# Single and combined substitutions in a minibinder against a DUF424 family protein

The target was a DUF424 family protein from Thermoplasmata archaeon.

Target sequence: MAAADGIVMRVHRVRAEIVVAACDAELVGRELPIGPGHATKVSPQFYGERQVSLEEFLWALEQATSANLLGPRVLRAAEEAGYVGAGGSGTLGGVPHAMIFSMSH

Starting binder sequence: REFIWFNPGEISDSAEIERVLRRVIRIIVAIERELRDSGVDDSEKRELLQHMEFFLHLLISVLERNR

Predicted starting complex, target first:
């Protein structure tokens, strides 16, 4: 049952890059302070508008060359799946946030 | 597959920050090329570019502070 997952996601494909942007659904549209006099909007154009299942989110992360993850739910999911180390996320305006990158050789 | 996670406030290894910086620049260049090649103002790609450019600025700030 996917309805309780509360994750929105958008996959940005740019040439060989696959950038997954995902956040907790309740964050979409919120403005987060990022420094003195600066704020950023949690944009549905970037993080997505459609809720996805946890399974779909994790599948996208496996395909990603990089990811931008925002919110306690998505960060916990990514941590449990091994994409983010324990305590490895930071915050953006008090909200858990991480960027991850696939390191290819 | 190898992944690194990145929280600018927690990473003190300059070599790792530089590897991530080079990767971010590659993504920015890819976006700019796609926007140029498409000939269409793609708001989705411009949003992605803005986020990557913000992250680039953050990485440079961390790198300068750690030098």
């Amino acid at each position: 049952m996917a309805a309780a997952d509360g994750i929105v996601m958008r996959v940005h494909r740019v040439r060989a890059e696959i950038v997954v942007a995902a956040c907790d659904a309740e964050l979409v549209g919120r403005e987060l302070p990022i420094g003195p006099g600066h704020a950023t909007k949690v944009s549905p154009q970037f993080y997505g508008e459609r809720q996805v299942s946890l399974e779909e989110f994790l599948w996208a992360l496996e395909q990603a060359t990089s990811a931008n993850l925002l919110g306690p739910r998505v960060l916990r999911a990514a941590e449990e799946a091994g994409y983010v180390g324990a305590g490895g996320s930071g915050t953006l305006g008090g909200v858990p946030h991480a960027m991850i990158f696939s390191m290819s050789h | 597959r190898e992944f690194i996670w990145f929280n600018p406030g927690e990473i003190s290894d300059s070599a790792e920050i530089e590897r991530v910086l080079r990767r971010v620049i590659r993504i920015i260049v890819a976006i700019e090329r796609e926007l140029r090649d498409s000939g269409v103002d793609d708001s989705e790609k411009r949003e992605l570019l803005q986020h990557m450019e913000f992250f680039l600025h953050l990485l440079i700030s961390v790198l300068e502070r750690n030098r």

All structures and binding effects described here were computed; none was measured.

## 1. Asparagine 7 to serine

The predicted outcome of asparagine 7 to serine was a gain in binding to the target. Position 7 lies in the binder's loop just after its first strand. Asn7 had hydrogen-bonded to the backbone of the target's Ser89 and packed against Ser89 and Gly90. Ser7 bonded instead to the backbone of Gly90 and packed there. The smaller polar side chain probably suited this glycine-containing stretch while still offering a hydrogen bond. Serine 7 was carried into the new baseline.

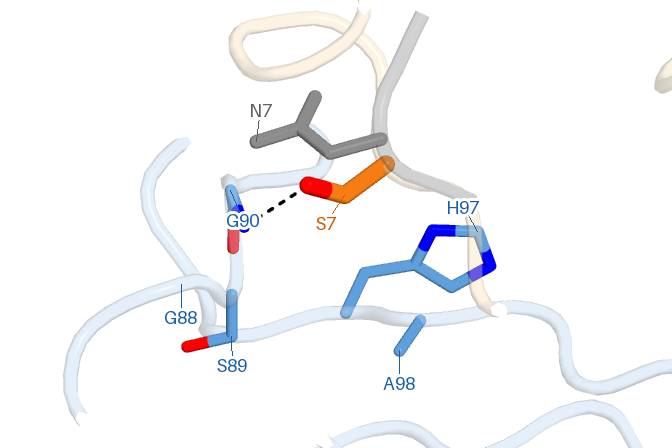
Close-up of asparagine 7 to serine, with the old side chain in gray, the new one in orange and target residues, including Ser89 and Gly90, in blue. In every panel, a dashed line is a polar contact in that particular model; the discussion ignores those that don't recur across predictions.

## 2. Glutamate 34 to asparagine

One would have expected the glutamate 34 to asparagine variant, compared with the baseline, to bind the target more weakly. This residue is on the binder's first helix. Glu34 packed on the target's Val14 and hydrogen-bonded to the backbone of Arg15; Asn34 kept the packing but lost the bond. Asparagine also lacks the negative charge that would favor a site beside an arginine, which may have contributed. The baseline was unchanged.

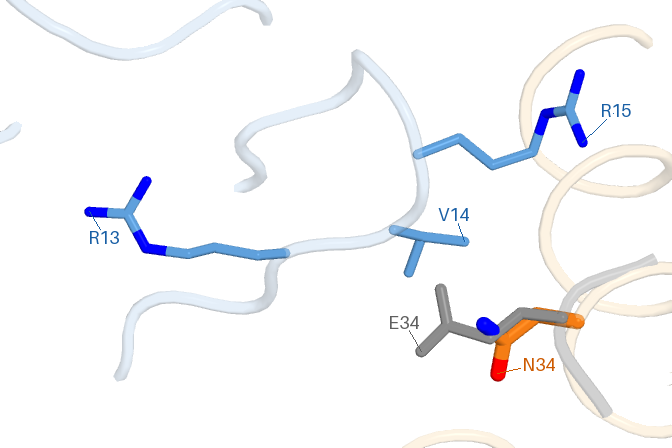
Close-up of glutamate 34 to asparagine, with the target's Val14 and Arg15.

## 3. Phenylalanine 3 to arginine, tryptophan 5 to valine, alanine 30 to arginine, glutamate 44 to aspartate

In the model, the binder bearing phenylalanine 3 to arginine, tryptophan 5 to valine, alanine 30 to arginine and glutamate 44 to aspartate engaged the target more tightly than the baseline did. On the first strand, Phe3 had packed on the target's Tyr83, Ile100 and Ser102. Arg3 kept the first two contacts and added a salt bridge to Glu62 and a hydrogen bond to that residue's backbone. Trp5 had rested on Val84, Gly85 and Gly88, whereas Val5 packed on Val84 and Ile100.

On the first helix, Ala30 had touched Arg15; Arg30 formed a salt bridge with Glu17. On the second helix, Asp44 preserved the salt bridge that Glu44 had made with Arg10. The new pairings of opposite charge plausibly helped, but the four substitutions came together and their shares cannot be separated. All four joined the baseline.

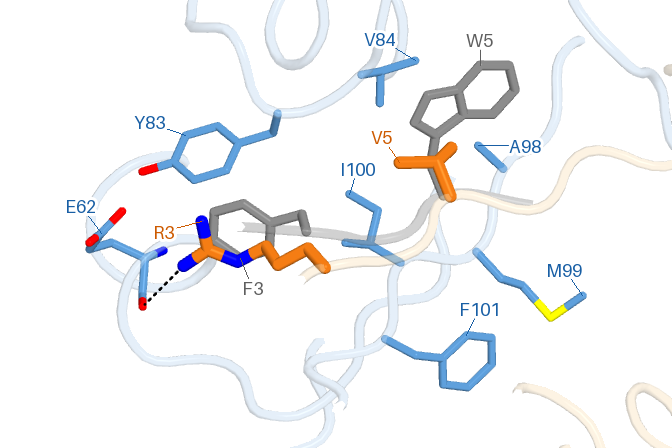
Close-up of phenylalanine 3 to arginine and tryptophan 5 to valine, with the target's Glu62, Tyr83, Val84 and Ile100.

## 4. Proline 8 to lysine, isoleucine 27 to alanine, histidine 51 to threonine, phenylalanine 55 to asparagine

Predicted binding strength for the variant with proline 8 to lysine, isoleucine 27 to alanine, histidine 51 to threonine and phenylalanine 55 to asparagine was far lower than for the baseline. In the baseline, Pro8 in the loop packed on the target's His97, and Ile27 on the first helix packed on Glu17 and Phe101. On the second helix, His51 lay against Phe46, and Phe55 against Phe46, Asn68, His97 and Met99.

The variant's placement on the target could not be modelled with confidence, so its new contacts cannot be read. Loss of nonpolar surface at several positions may have contributed, but no single substitution can be blamed. None was kept.

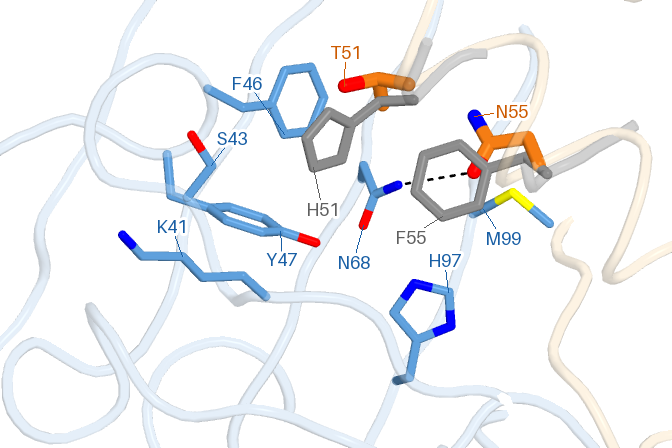
Close-up of phenylalanine 55 to asparagine and histidine 51 to threonine, with the target's Phe46, Tyr47, Asn68, His97 and Met99.

## 5. Aspartate 37 to glutamate, phenylalanine 55 to asparagine

The predicted outcome of aspartate 37 to glutamate with phenylalanine 55 to asparagine was a gain in binding to the target. Near the end of the first helix, Asp37 had formed a salt bridge with the target's Arg15, and Glu37 retained it. On the second helix, Phe55 had packed on Phe46, Asn68, His97 and Met99; Asn55 kept only Met99 but hydrogen-bonded to Asn68. That match between polar groups may have offset the lost packing, although the two substitutions were not tested apart. Both entered the baseline.

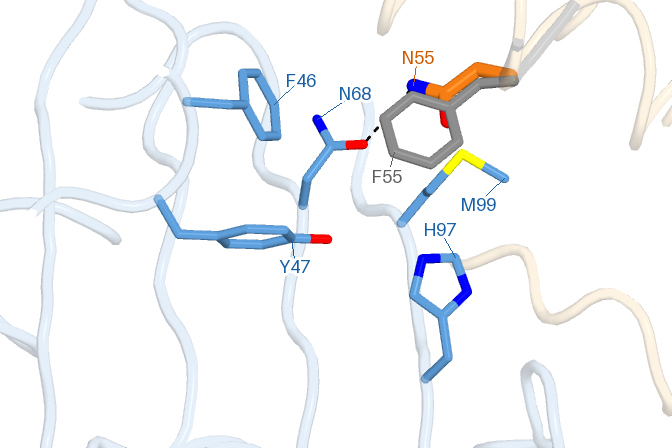
Close-up of phenylalanine 55 to asparagine, with the target's Phe46, Asn68, His97 and Met99.

## 6. Glutamate 47 to isoleucine

One would have expected the glutamate 47 to isoleucine variant, compared with the baseline, to bind the target more weakly. Glu47, on the second helix, hydrogen-bonded to the target's Ser43 and packed on Gln45 and Phe46. Ile47 kept the packing but lost the bond. A hydrogen bond from the backbone of the binder's own Ser43 to the target's Gln45 disappeared too. A nonpolar side chain probably could not replace the polar contact here. Glutamate 47 stayed in the baseline.

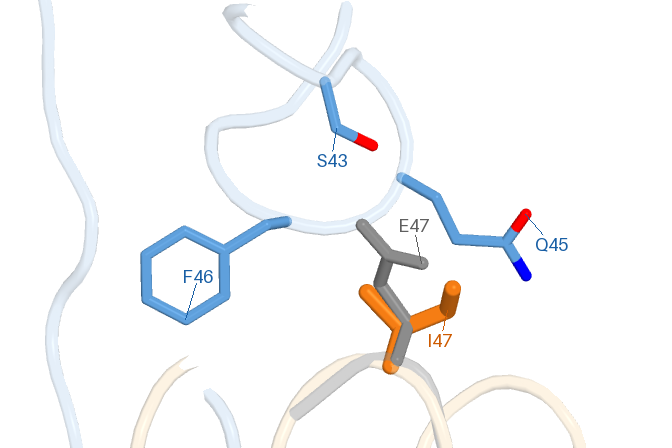
Close-up of glutamate 47 to isoleucine, with the target's Ser43, Gln45 and Phe46.

## 7. Leucine 35 to isoleucine, methionine 52 to phenylalanine

In the model, the binder bearing leucine 35 to isoleucine and methionine 52 to phenylalanine engaged the target far less tightly than the baseline did. Leu35, on the first helix, had no steady contact with the target, while Ile35 packed on Val14. On the second helix, Met52 had packed on Phe46; Phe52 moved to Val19. Elsewhere, the binder's Arg23 lost its salt bridge with Glu17, and Val20 lost its packing on Phe101. The bulkier aromatic ring may have disturbed the fit, but the pair leaves the cause unresolved. The baseline stood.

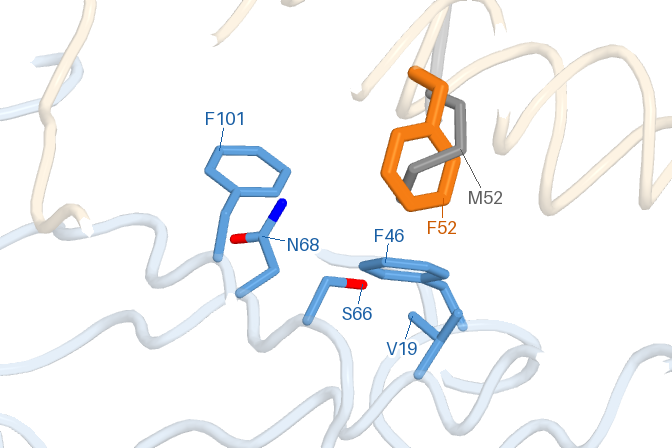
Close-up of methionine 52 to phenylalanine, with the target's Val19, Phe46 and Phe101.

## 8. Arginine 23 to lysine, glutamate 47 to isoleucine

Predicted binding strength for the variant with arginine 23 to lysine and glutamate 47 to isoleucine was far lower than for the baseline. Arg23, on the first helix, formed a salt bridge with the target's Glu17, hydrogen-bonded to the backbones of Thr65 and Ser102, and packed on Phe101, Met103 and His105. Lys23 retained only the bond to Ser102. Ile47 again lost the bond to the target's Ser43.

Isoleucine 47 alone had given a smaller predicted loss, so lysine 23 probably added to the damage; its side chain has fewer hydrogen-bonding groups than arginine's. Neither substitution was adopted.

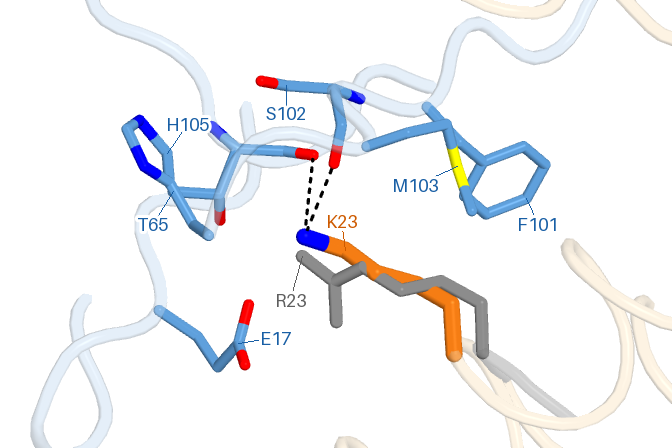
Close-up of arginine 23 to lysine, with the target's Glu17, Thr65, Phe101, Ser102 and Met103.

## 9. Arginine 3 to isoleucine, glutamate 47 to leucine

The predicted outcome of arginine 3 to isoleucine with glutamate 47 to leucine was a large loss of binding to the target. On the first strand, Arg3 had bridged to the target's Glu62 and packed on Tyr83 and Ile100; Ile3 kept only Ile100. On the second helix, Leu47 packed on Gln45 and Phe46 but lacked glutamate's bond to Ser43. Both replacements removed charged groups that had polar partners, a likely source of the loss, though their shares are unknown. The baseline remained as it was.

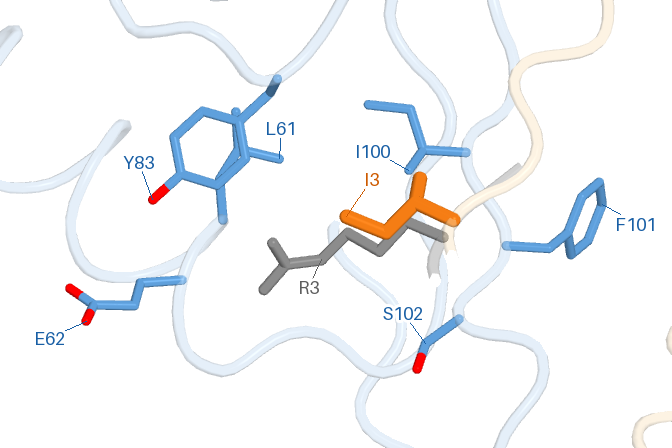
Close-up of arginine 3 to isoleucine, with the target's Glu62, Tyr83 and Ile100.

## 10. Isoleucine 27 to phenylalanine, histidine 51 to threonine

One would have expected the variant with isoleucine 27 to phenylalanine and histidine 51 to threonine, compared with the baseline, to bind the target far more weakly. Ile27, on the first helix, packed on the target's Glu17 and Phe101, and His51, on the second, packed on Phe46 and Tyr47. The model gave no reliable placement for the variant, so the contacts do not explain the result. A larger ring at 27 and the loss of an aromatic one at 51 are both possible causes. Neither change was carried forward.

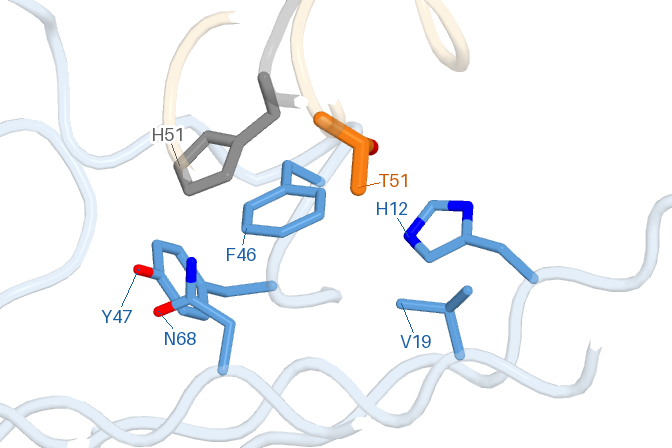
Close-up of histidine 51 to threonine, with the target's Phe46 and Tyr47.

## 11. Arginine 26 to glutamine

In the model, the binder bearing arginine 26 to glutamine engaged the target as tightly as the baseline did. Arg26, on the first helix, hydrogen-bonded to the backbone of the target's His105 and packed on that residue. Gln26 lost the packing but kept the bond. Retention of this polar contact probably explains why the positive charge was dispensable. With no clear gain, arginine 26 was retained.

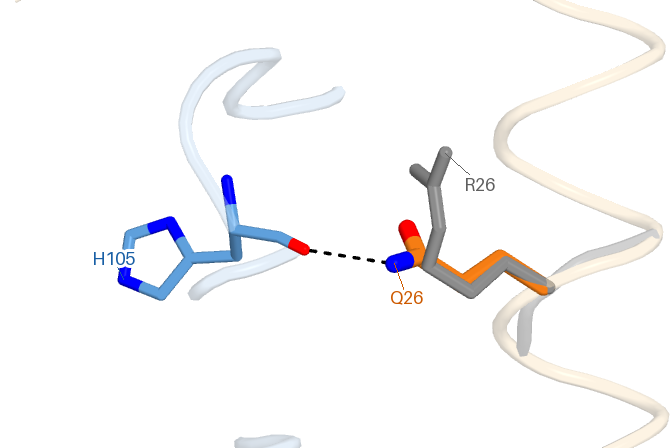
Close-up of arginine 26 to glutamine, with the target's His105.

## 12. Methionine 52 to phenylalanine

Predicted binding strength for the methionine 52 to phenylalanine variant was lower than for the baseline. As in the earlier pair with isoleucine 35, the second-helix side chain exchanged the target's Phe46 for Val19. Nearby, the binder's Asn55 lost its hydrogen bond to Asn68, and Phe54 lost contact with Thr40. The rigid ring probably fitted less well than flexible methionine. This single substitution was unfavorable by itself, but the loss was smaller than for the pair. Methionine 52 stayed.

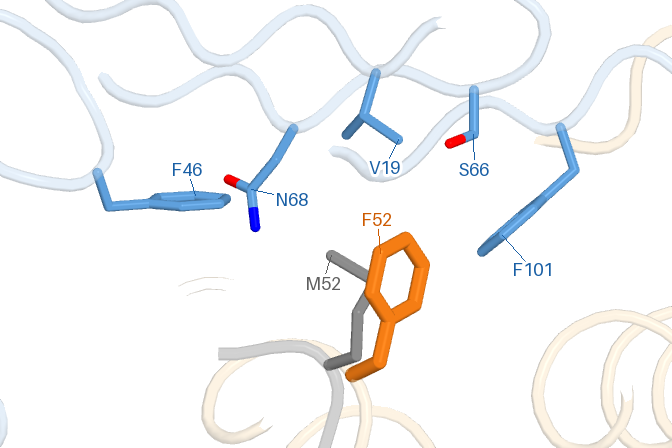
Close-up of methionine 52 to phenylalanine, with the target's Val19, Phe46 and Asn68.

## 13. Arginine 30 to leucine

The predicted outcome of arginine 30 to leucine was a loss of binding to the target. Arg30, on the first helix, formed a salt bridge with the target's Glu17 and hydrogen-bonded to the backbone of His105. Leu30 made neither contact and packed on Arg15 instead. An uncharged side chain could not satisfy the acidic Glu17, which probably accounts for at least part of the loss. Arginine 30 remained in the baseline.

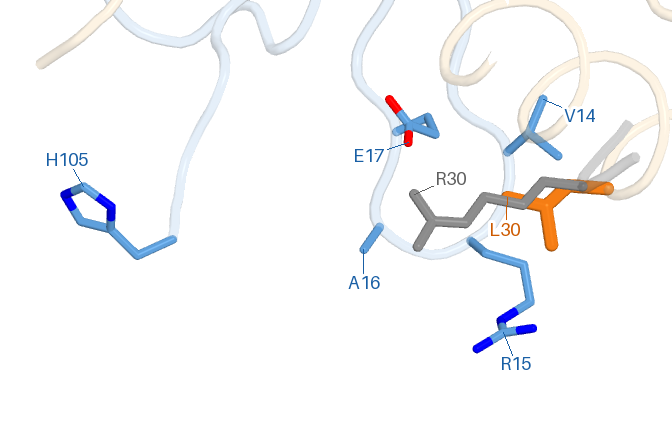
Close-up of arginine 30 to leucine, with the target's Arg15, Glu17 and His105.

## 14. Isoleucine 4 to asparagine, arginine 23 to lysine, glutamate 34 to leucine, lysine 45 to methionine

One would have expected the variant with isoleucine 4 to asparagine, arginine 23 to lysine, glutamate 34 to leucine and lysine 45 to methionine, compared with the baseline, to bind the target far more weakly. On the first strand, Ile4 paired with the target's Phe101 through the backbone and packed on Met103. On the first helix, Arg23 bridged to Glu17 and Glu34 to Arg15; on the second, Lys45 packed on Val14.

No trustworthy placement emerged for the variant. The loss of charge at 34 and the polar group introduced at 4 may both have hurt, but the effects cannot be divided. All four were dropped.

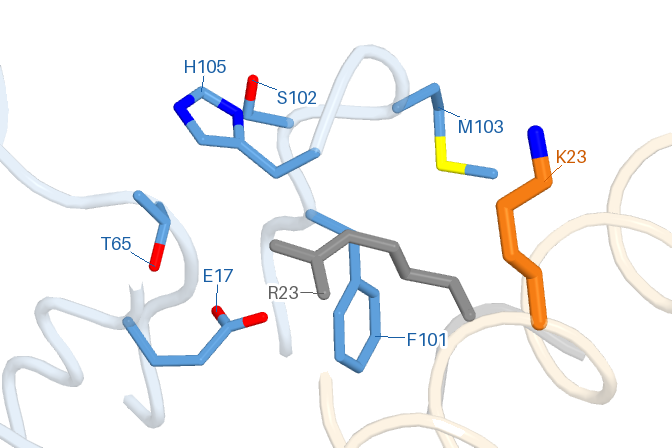
Close-up of arginine 23 to lysine, with the variant laid onto the earlier design's pose and the target's Glu17, Thr65, Phe101 and Ser102 shown.

## 15. Arginine 1 to lysine

In the model, the binder bearing arginine 1 to lysine engaged the target as tightly as the baseline did. At the start of the chain, Arg1 made only marginal contact with the target's Glu62, whereas Lys1 hydrogen-bonded to that residue's backbone. The extra bond brought no clear predicted benefit; both side chains carry a positive charge, so the exchange was probably a mild one. Arginine 1 was kept.

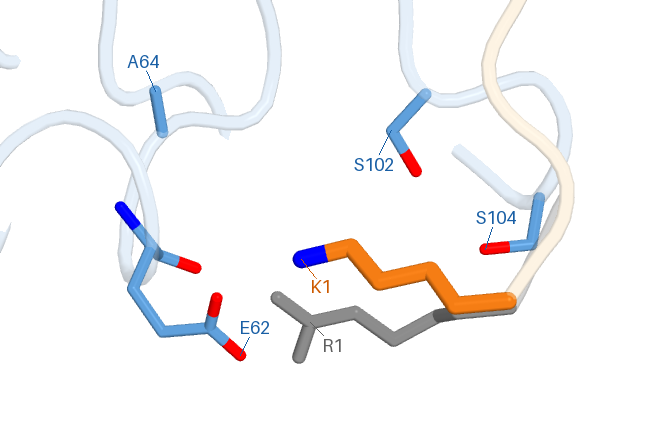
Close-up of arginine 1 to lysine, with the target's Glu62 and Ala64.

## 16. Serine 43 to threonine

Predicted binding strength for the serine 43 to threonine variant was level with the baseline. At the start of the second helix, the binder's Ser43 hydrogen-bonded to the target's Gln45 through both its backbone and its side chain. Thr43 preserved both bonds. The shared hydroxyl group probably made the two residues interchangeable here. Serine 43 was retained.

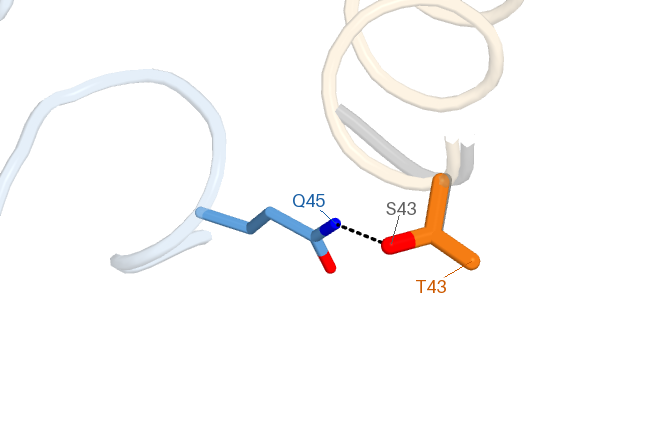
Close-up of serine 43 to threonine in the binder, with the target's Gln45.

## 17. Valine 20 to isoleucine, histidine 51 to valine

The predicted outcome of valine 20 to isoleucine with histidine 51 to valine was a large loss of binding to the target. Val20, on the first helix, packed on the target's Phe101, and His51, on the second, on Phe46 and Tyr47. The variant had no dependable modelled placement, leaving the cause open. Loss of the aromatic histidine beside two aromatic target residues is one possibility. Neither substitution was accepted.

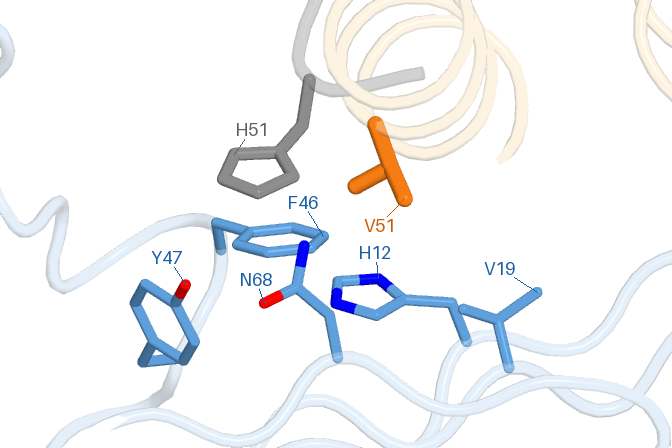
Close-up of histidine 51 to valine, with the target's Phe46 and Tyr47.

## The best design

The best design was the baseline reached with aspartate 37 to glutamate and phenylalanine 55 to asparagine. It also carried serine 7, arginine 3, valine 5, arginine 30 and aspartate 44, and was predicted to bind far more strongly than the starting binder.

Best binder sequence: RERIVFSPGEISDSAEIERVLRRVIRIIVRIERELRESGVDDSDKRELLQHMEFNLHLLISVLERNR

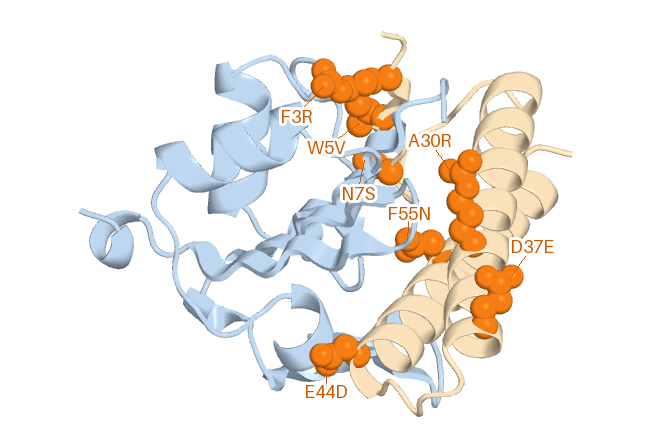
The whole complex of the best design, with the target in pale blue, the binder in pale orange and the side chains that differ from the start as orange spheres.

## What this target wants from a binder

The predictions favored a binder that matched the target's charges. Facing Glu17, arginine 30 outperformed leucine when tested alone, and arginine 23 appeared important, although lysine there was tried only alongside other changes. Arginine 3 suited Glu62, again on evidence from combinations. Near Arg15, acidic residues were preferred: glutamate 34 surpassed asparagine, and position 37 kept its salt bridge with either acid. Aspartate 44 likewise paired with Arg10.

Polar side chains also mattered at 47, where glutamate surpassed isoleucine, and at 7, where small serine surpassed asparagine. Asparagine 55 appeared in both a favorable pair and a poor group of four, so its own effect remains uncertain.

Methionine was preferred to phenylalanine at 52. Changes at 20, 27 and 51 occurred only in combinations with large predicted losses, so valine, isoleucine and histidine are the cautious choices there. Positions 1, 26 and 43 tolerated similar polar replacements. The main things to avoid were nonpolar replacements for residues with charged or polar partners, and bulk at position 52.